# Design review: a nanobody against a Nif11 domain-containing protein

The target is a Nif11 domain-containing protein from an Acidiferrobacteraceae bacterium, and the sequence used may be one domain of it.

Target sequence: MNVPRAIEFFEHLDSAPELKSQLSSGSSISEIIRIAGDAGFHFSEDDLRGALNKKILDASSLPRPWGWKVARELGLVRSGNN

Starting nanobody: QVQLVESGGSLVQPGGSLRLSCAASGRIFGVRVMGWFRQAPGKEREFVAAINLGSGDTNYADSAKGRFTLSRDNTKNTVYLQMNSLKPDDTAVYYCAALKLKVVYGFQYYDEYWGQGTQVTVSS

Predicted starting complex, target first:
Amino acid sequence: MNVPRAIEFFEHLDSAPELKSQLSSGSSISEIIRIAGDAGFHFSEDDLRGALNKKILDASSLPRPWGWKVARELGLVRSGNN
Amino acid sequence: QVQLVESGGSLVQPGGSLRLSCAASGRIFGVRVMGWFRQAPGKEREFVAAINLGSGDTNYADSAKGRFTLSRDNTKNTVYLQMNSLKPDDTAVYYCAALKLKVVYGFQYYDEYWGQGTQVTVSS
Repeated sequence: MNVPRAIEFFEHLDSAPELKSQLSSGSSISEIIRIAGDAGFHFSEDDLRGALNKKILDASSLPRPWGWKVARELGLVRSGNN
Repeated sequence: QVQLVESGGSLVQPGGSLRLSCAASGRIFGVRVMGWFRQAPGKEREFVAAINLGSGDTNYADSAKGRFTLSRDNTKNTVYLQMNSLKPDDTAVYYCAALKLKVVYGFQYYDEYWGQGTQVTVSS
């Protein structure tokens, strides 16, 4: 489990605009993990889910523009029923 | 399950202040995080500020830091966004959001709820 490494990747994106530009709202989960790994940040899909959950619990912004889409795709966030 | 009603949006001059409110009602047990997002015309919705209702920890987007303050009144399940030193770039519809924790078969996830939005316009 490497949730901390996934969080480090999120923080790295703030100072890495060229890397950030490779990630879009259309990026797949496997593509995100591959791109992160190529940049030295190795983590699993489960680690990514845990890192997104940590950001939610910290009341923090998720990585833009893909973070909320991925949180929804991973089943971490669902539309509430009213 | 959860209803969110925003209020307080208005037309203000640059440098002015405005306080937004978001009242949560309904089945609010389990709501862990409440916050504000905004969307200006032609732009994607963006994070502004959020609070963990358990710990009281808050976080702000860089554009909000030092100017906006998020607070809560847990007895009324209401959060407030105090916006000072408003700029034309702050013009947007402001949406309240809430994340309600769910656990099913040991699996954690959040149901998200959104308000209808309140318009803030900063113009001379």

All structures and outcomes here come from computational prediction, and none has been measured in an experiment. Residues are numbered sequentially along each chain, without an antibody numbering scheme.

The starting design lays CDR3 along the target's C-terminal stretch, where binder Y110 and E112 make backbone hydrogen bonds spanning target L76, R78 and G80. Binder V33 in CDR1 touches target I56, and CDR2 meets the helix end and loop from target L57 to S60. From the framework, F37 rests on target W68, F47 lies against target S60 and S61, and E46 forms a salt bridge with target R64. Every mutation is in the binder, and each design is built on the running best and compared with it.

## CDR3 along the target's helix and tail

With Y110A, computed binding goes down sharply. The tyrosine hydrogen-bonds to target N53 and lies against target I56 and L76, bridging the helix and the C-terminal stretch. Alanine keeps only the backbone bonds to target L76 and R78, and the binder's N-terminus also loses its bonds to target N82. Backbone pairing alone seems insufficient here.

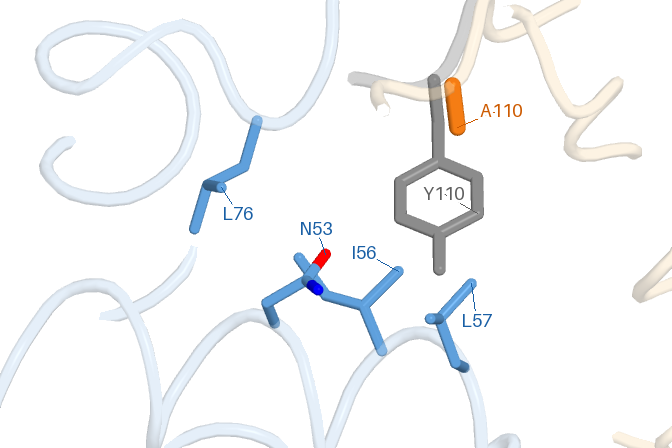
Y110A near target N53, I56, L57 and L76, with the old side chain in gray, the new one in orange and target residues in blue. Each close-up shows one of several predicted models, with close polar atoms joined by dashes; the text follows the consensus of the predictions, so the two can differ.

Y110L+Y113N also sends computed binding far down. Binder L110 touches target I56 and L57 but gives up the bond to target N53 and the packing against L76. Binder N113 only grazes target G80 and N81, whereas tyrosine rests on G80 and N82. Both positions lose an aromatic ring, so the cost cannot be assigned to either.

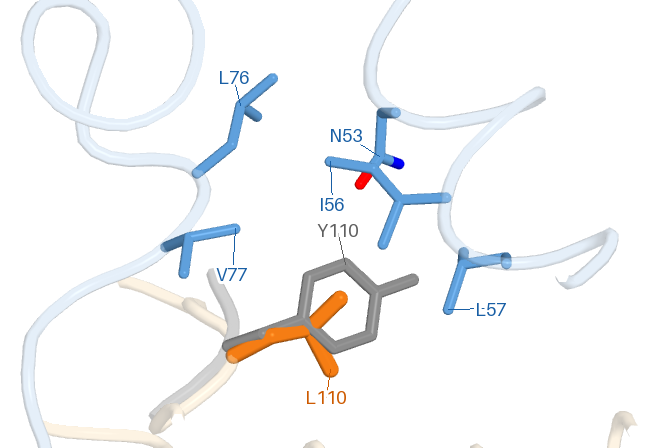
Y110L beside target N53, I56, L57, L76 and V77.

With F107E, computed binding goes up, and this design becomes the running best. Phenylalanine lies against target R49, while glutamate hardly reaches it, and binder Y110 gains packing against target N53. An acid may suit the surroundings of an arginine better than a hydrophobic ring does, though the direct contact is too faint to explain the gain.

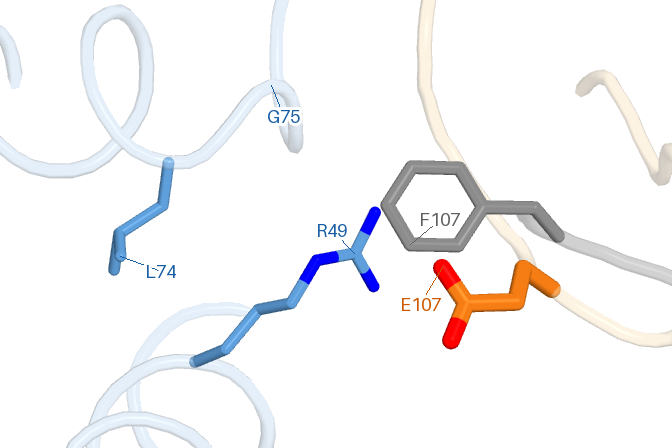
F107E with target R49, L74 and G75.

Y113Q, made on the design carrying E107, takes computed binding steeply down. In the running best, binder Y113 rests on target G80 and hydrogen-bonds to its backbone. Glutamine merely brushes target G80 and N81. Glycine leaves its backbone exposed, and a flat ring probably covers that surface better than a flexible polar chain.

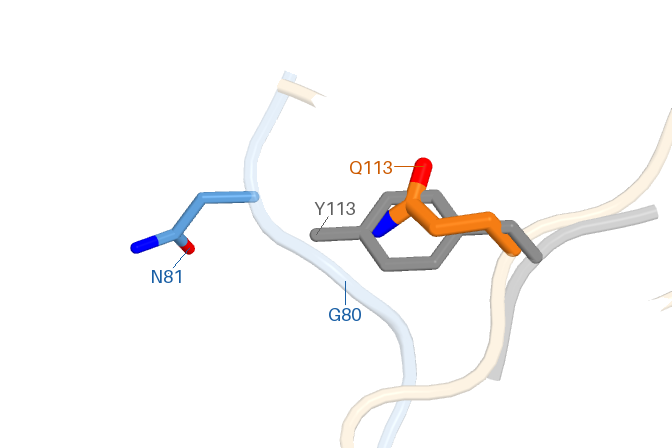
Y113Q next to target G80 and N81.

For A50G+Y113R, computed binding again goes down a long way. Binder G50 nearly loses the contact that alanine makes with target A59. Binder R113 still touches target G80, but its hydrogen bond goes to the backbone of target N81. Binder V33 also parts from target I56, and binder D111 from target G80. Either mutation could be responsible.

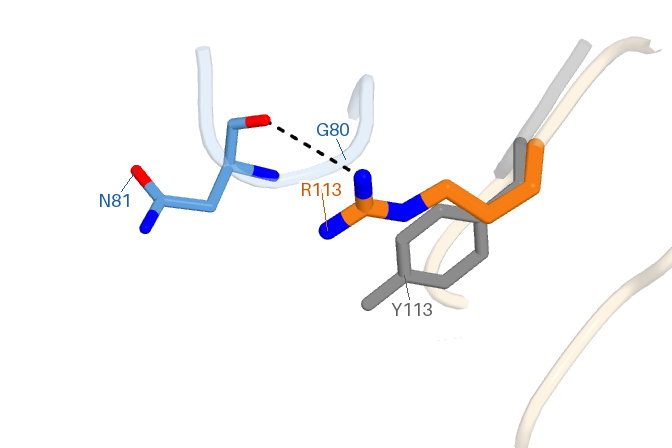
Y113R with target G80 and N81.

Y113N on its own brings computed binding down. Asparagine makes no lasting contact with the target, so both the packing and the hydrogen bond at target G80 disappear. The contacts do not explain why this costs less than glutamine does.

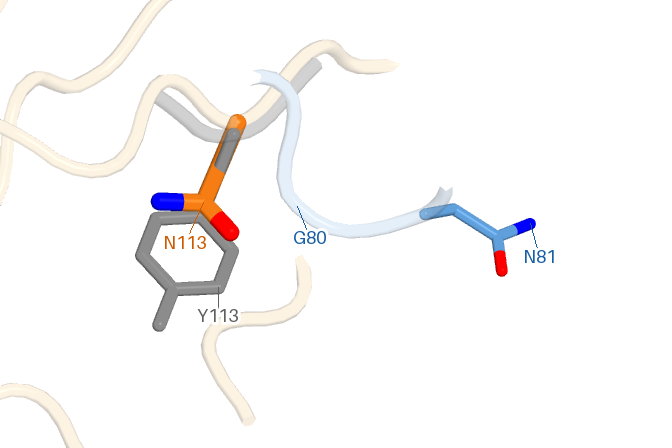
Y113N alongside target G80 and N81.

## CDR1 and CDR2 at the helix end

With V33T, computed binding goes down. Valine touches target I56 and A59 in the running best, and threonine trades that packing for a hydrogen bond to the I56 backbone. Binder F47 also loses target S60. Since the two side chains are similar in size and shape, the result suggests that nonpolar contact is worth more here than the new bond.

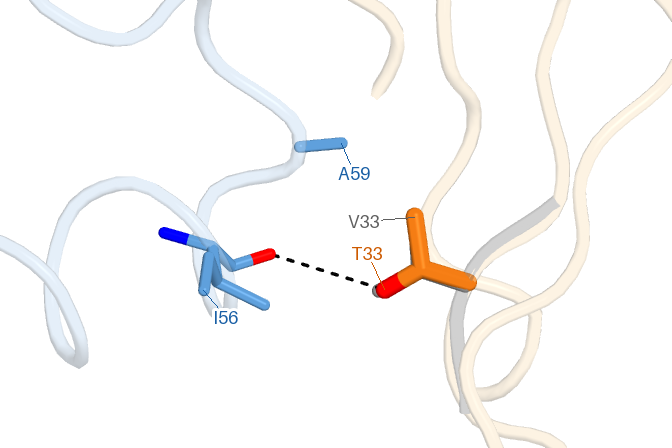
V33T near target I56 and A59.

A50D drives computed binding far down, and the modelled pose shifts. Alanine sits against target A59, whereas aspartate ends up against target W68, as do binder V33 and A97. Binder V33 leaves target I56 and A59, and binder D57 replaces E46 as the partner of target R64. The original site probably cannot accommodate a larger, charged side chain, and the new contacts do not compensate.

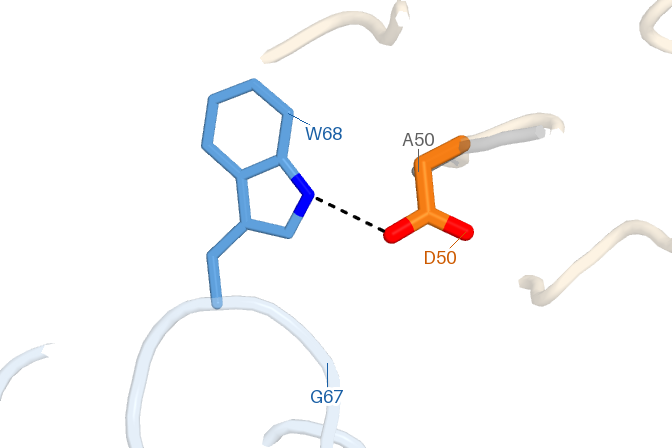
A50D with target G67 and W68, the old binder laid onto the new pose.

## The target's strand and the loop around A59

Under E112Q, computed binding goes down. Glutamine keeps the packing against target V77 and the backbone bonds to target R78 and G80, but loses the salt bridge to target R72. Binder V33 also loses target A59, and binder L99 loses target I56. As the side chain's shape hardly changes, the missing charge is the likeliest cause.

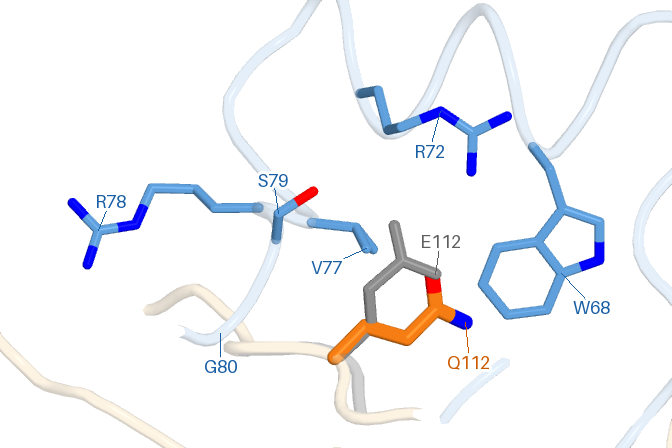
E112Q among target W68, R72, V77, R78, S79 and G80.

N59L+D111L moves computed binding down as well. Binder L59 adds target S61 to its contacts with A59 and S60, but cannot make asparagine's hydrogen bond to the backbone of target D58. Binder L111 reaches target R78 as well as G80. Elsewhere, binder Y110 gains target L57, while binder V33 and F37 lose their packing. The added nonpolar contact apparently fails to cover these losses, though neither mutation is tested alone.

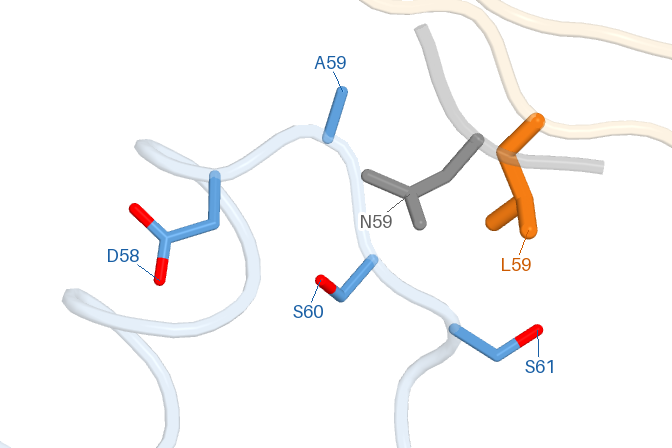
N59L against target D58, A59, S60 and S61.

With N59W+E107W, computed binding goes down heavily. The prediction cannot place this binder reliably, so there are no new contacts to interpret. In the running best, binder N59 fits against target D58 to S60, and binder E107 only skims target R49. Tryptophan may be too bulky at one or both sites.

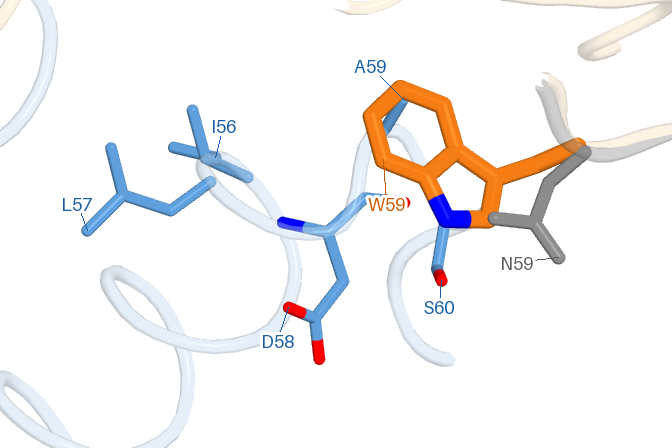
N59W laid onto the earlier design's pose, with target I56, L57, D58, A59 and S60.

## The CDR3 aromatics and the patch around target I56

Y113W takes computed binding down. Tryptophan lies against target G80 and N81 but lacks tyrosine's hydrogen bond to the G80 backbone, and binder Y110 loses its packing against target N53. A ring alone seems insufficient, which suggests that tyrosine's shape and hydroxyl work together.

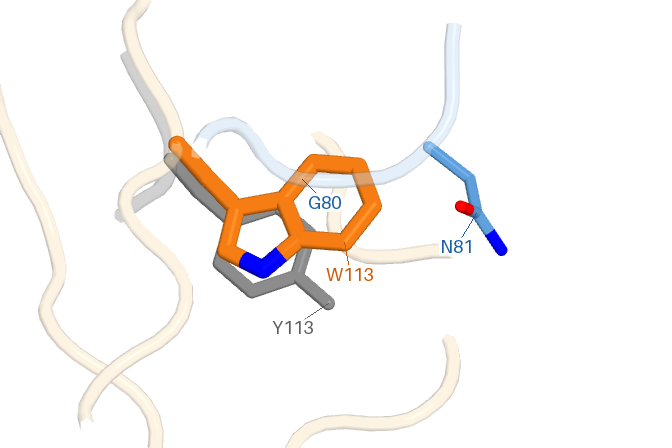
Y113W beside target G80 and N81.

With Y110F, computed binding goes up, and F110 joins E107 in the running best. Phenylalanine gives up the hydrogen bond and packing with target N53, keeps target I56 and L76, and adds target L57. The backbone bonds remain, although binder V33 and L99 lose touch with target I56. The hydroxyl thus appears dispensable. Read alongside the alanine and leucine designs, this suggests a site suited to a nonpolar ring that spans from the helix to target L76.

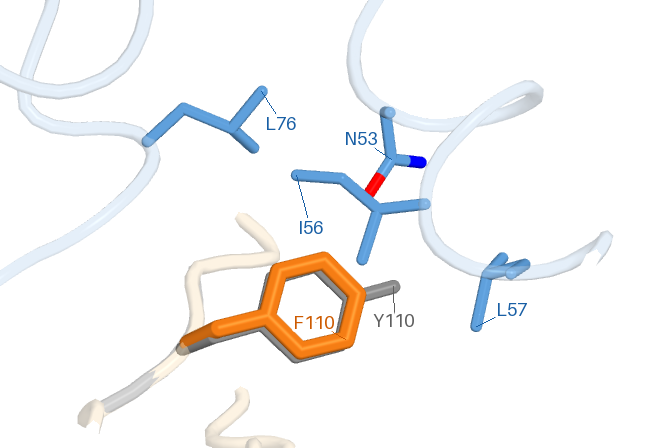
Y110F with target N53, I56, L57 and L76.

V33I+Y109W sends computed binding up again, and both mutations are carried forward. Binder V33 by now touches only target A59, while the longer isoleucine also reaches target I56 and L57. Binder W109 lies against target L76 and R78, as tyrosine does. Nearby, binder E107 switches a salt bridge from target R49 to R78, and binder Q108 gains a hydrogen bond to target N53, while binder N59 loses one to the backbone of target A59. Fuller hydrophobic packing is a plausible explanation, but the gain belongs to the pair.

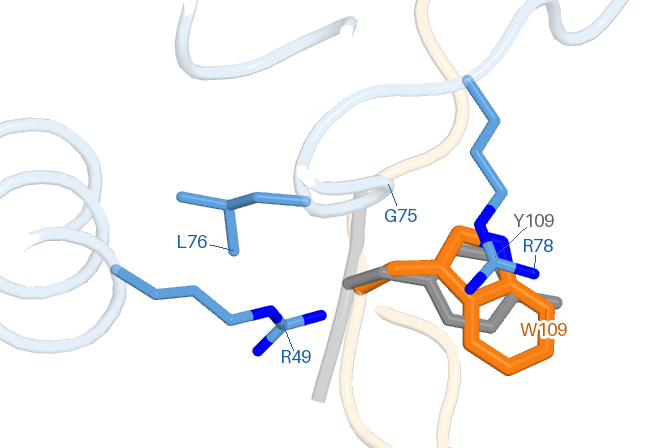
Y109W near target R49, G75, L76 and R78.

For I33V+V103T, computed binding goes down. Restoring valine removes the contacts with target I56 and L57, leaving only A59, and binder N59 trades its bond to target S60 for one to the A59 backbone. Binder position 103 has no stable target contact as either residue. This points to isoleucine as useful at position 33, although an effect of T103 on the shape of CDR3 cannot be excluded.

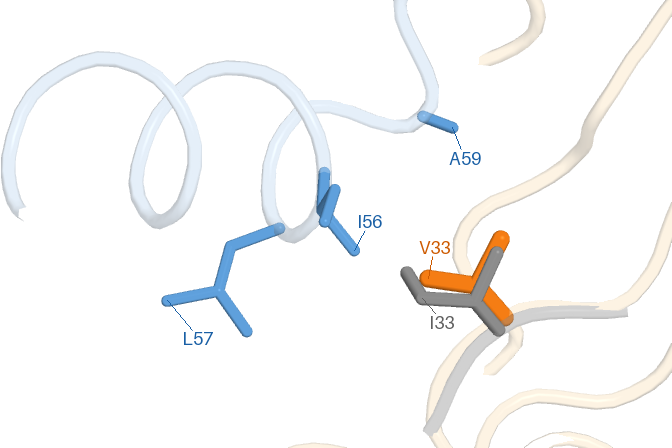
I33V beside target I56, L57 and A59.

## Around target W68 and R72

E112F+Y113F brings computed binding down. Binder F112 keeps its backbone bonds and its contact with target V77, and adds target W68, but the salt bridge to target R72 is gone. Binder F113 rests on target G80 and N81 without the hydrogen bond to G80. Each mutation exchanges a polar interaction for packing, and the result agrees with E112Q and Y113W without showing which loss matters more.

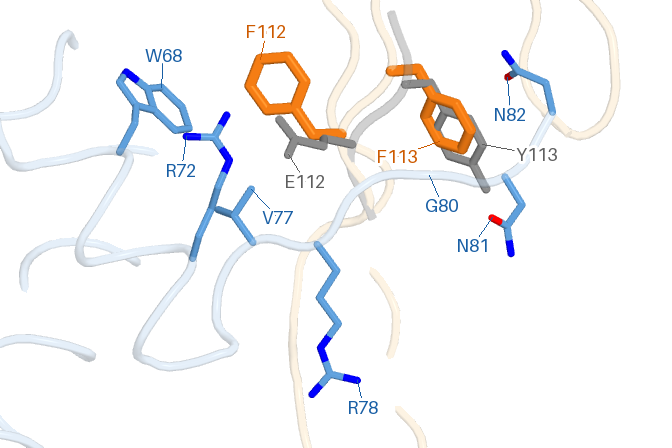
E112F+Y113F with target W68, R72, V77, R78, G80, N81 and N82.

With L99R, computed binding goes down sharply. Leucine lies against target W68 in the running best. Arginine keeps that contact but puts a positive charge close to target R72, so repulsion is a likely cause. The disturbance extends to the target's loop, where binder F47 and N59 lose contacts with S60 and binder A50 loses A59.

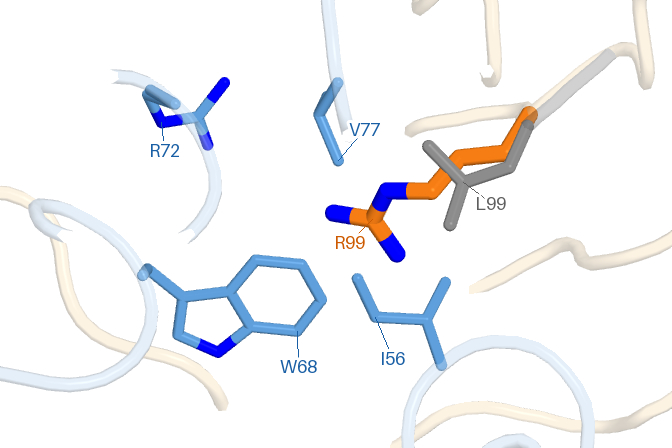
L99R among target I56, W68, R72 and V77.

## The whole interface

The best design overall is F107E+Y110F+V33I+Y109W. Its computed binding is far above that of the starting nanobody, and its interface is predicted with confidence.

Final sequence: QVQLVESGGSLVQPGGSLRLSCAASGRIFGVRIMGWFRQAPGKEREFVAAINLGSGDTNYADSAKGRFTLSRDNTKNTVYLQMNSLKPDDTAVYYCAALKLKVVYGEQWFDEYWGQGTQVTVSS

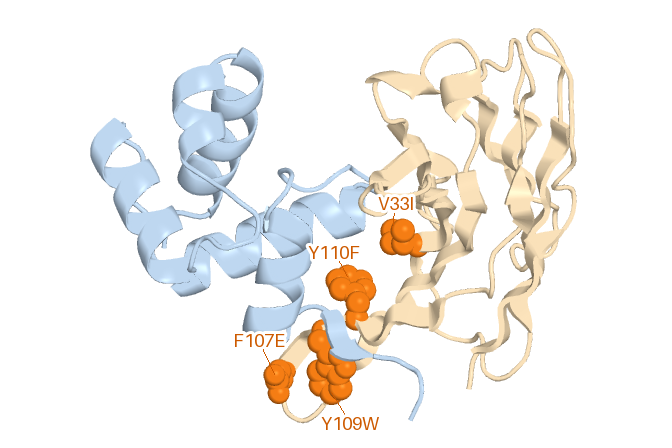
The final complex, with the target in pale blue, the binder in pale orange and the side chains that differ from the start as orange spheres.

The predictions favor a binder that pairs its CDR3 backbone with target L76, R78 and G80 and covers the neighbouring hydrophobic surface with nonpolar side chains. Phenylalanine at binder position 110 spans target I56, L57 and L76. Isoleucine at binder 33 and tryptophan at 109, favored as a pair, cover the helix end and target L76 and R78, respectively.

They also favor acids near the target's arginines, with binder E112 facing R72 and binder E107 near R49 and R78. Binder E46 pairs with target R64, though that position is untested. Tyrosine remains the preferred residue at binder 113, where it both covers and hydrogen-bonds to target G80. At the target's loop, the preferred binder residues are a small alanine at 50 and, on the evidence of paired mutations only, asparagine at 59.

The changes to avoid, by these predictions, are removing the ring at binder 110, replacing Y113, neutralizing E112, making position 33 polar, putting an acid at 50, placing tryptophans at both 59 and 107, and bringing a positive charge toward target R72 from binder position 99.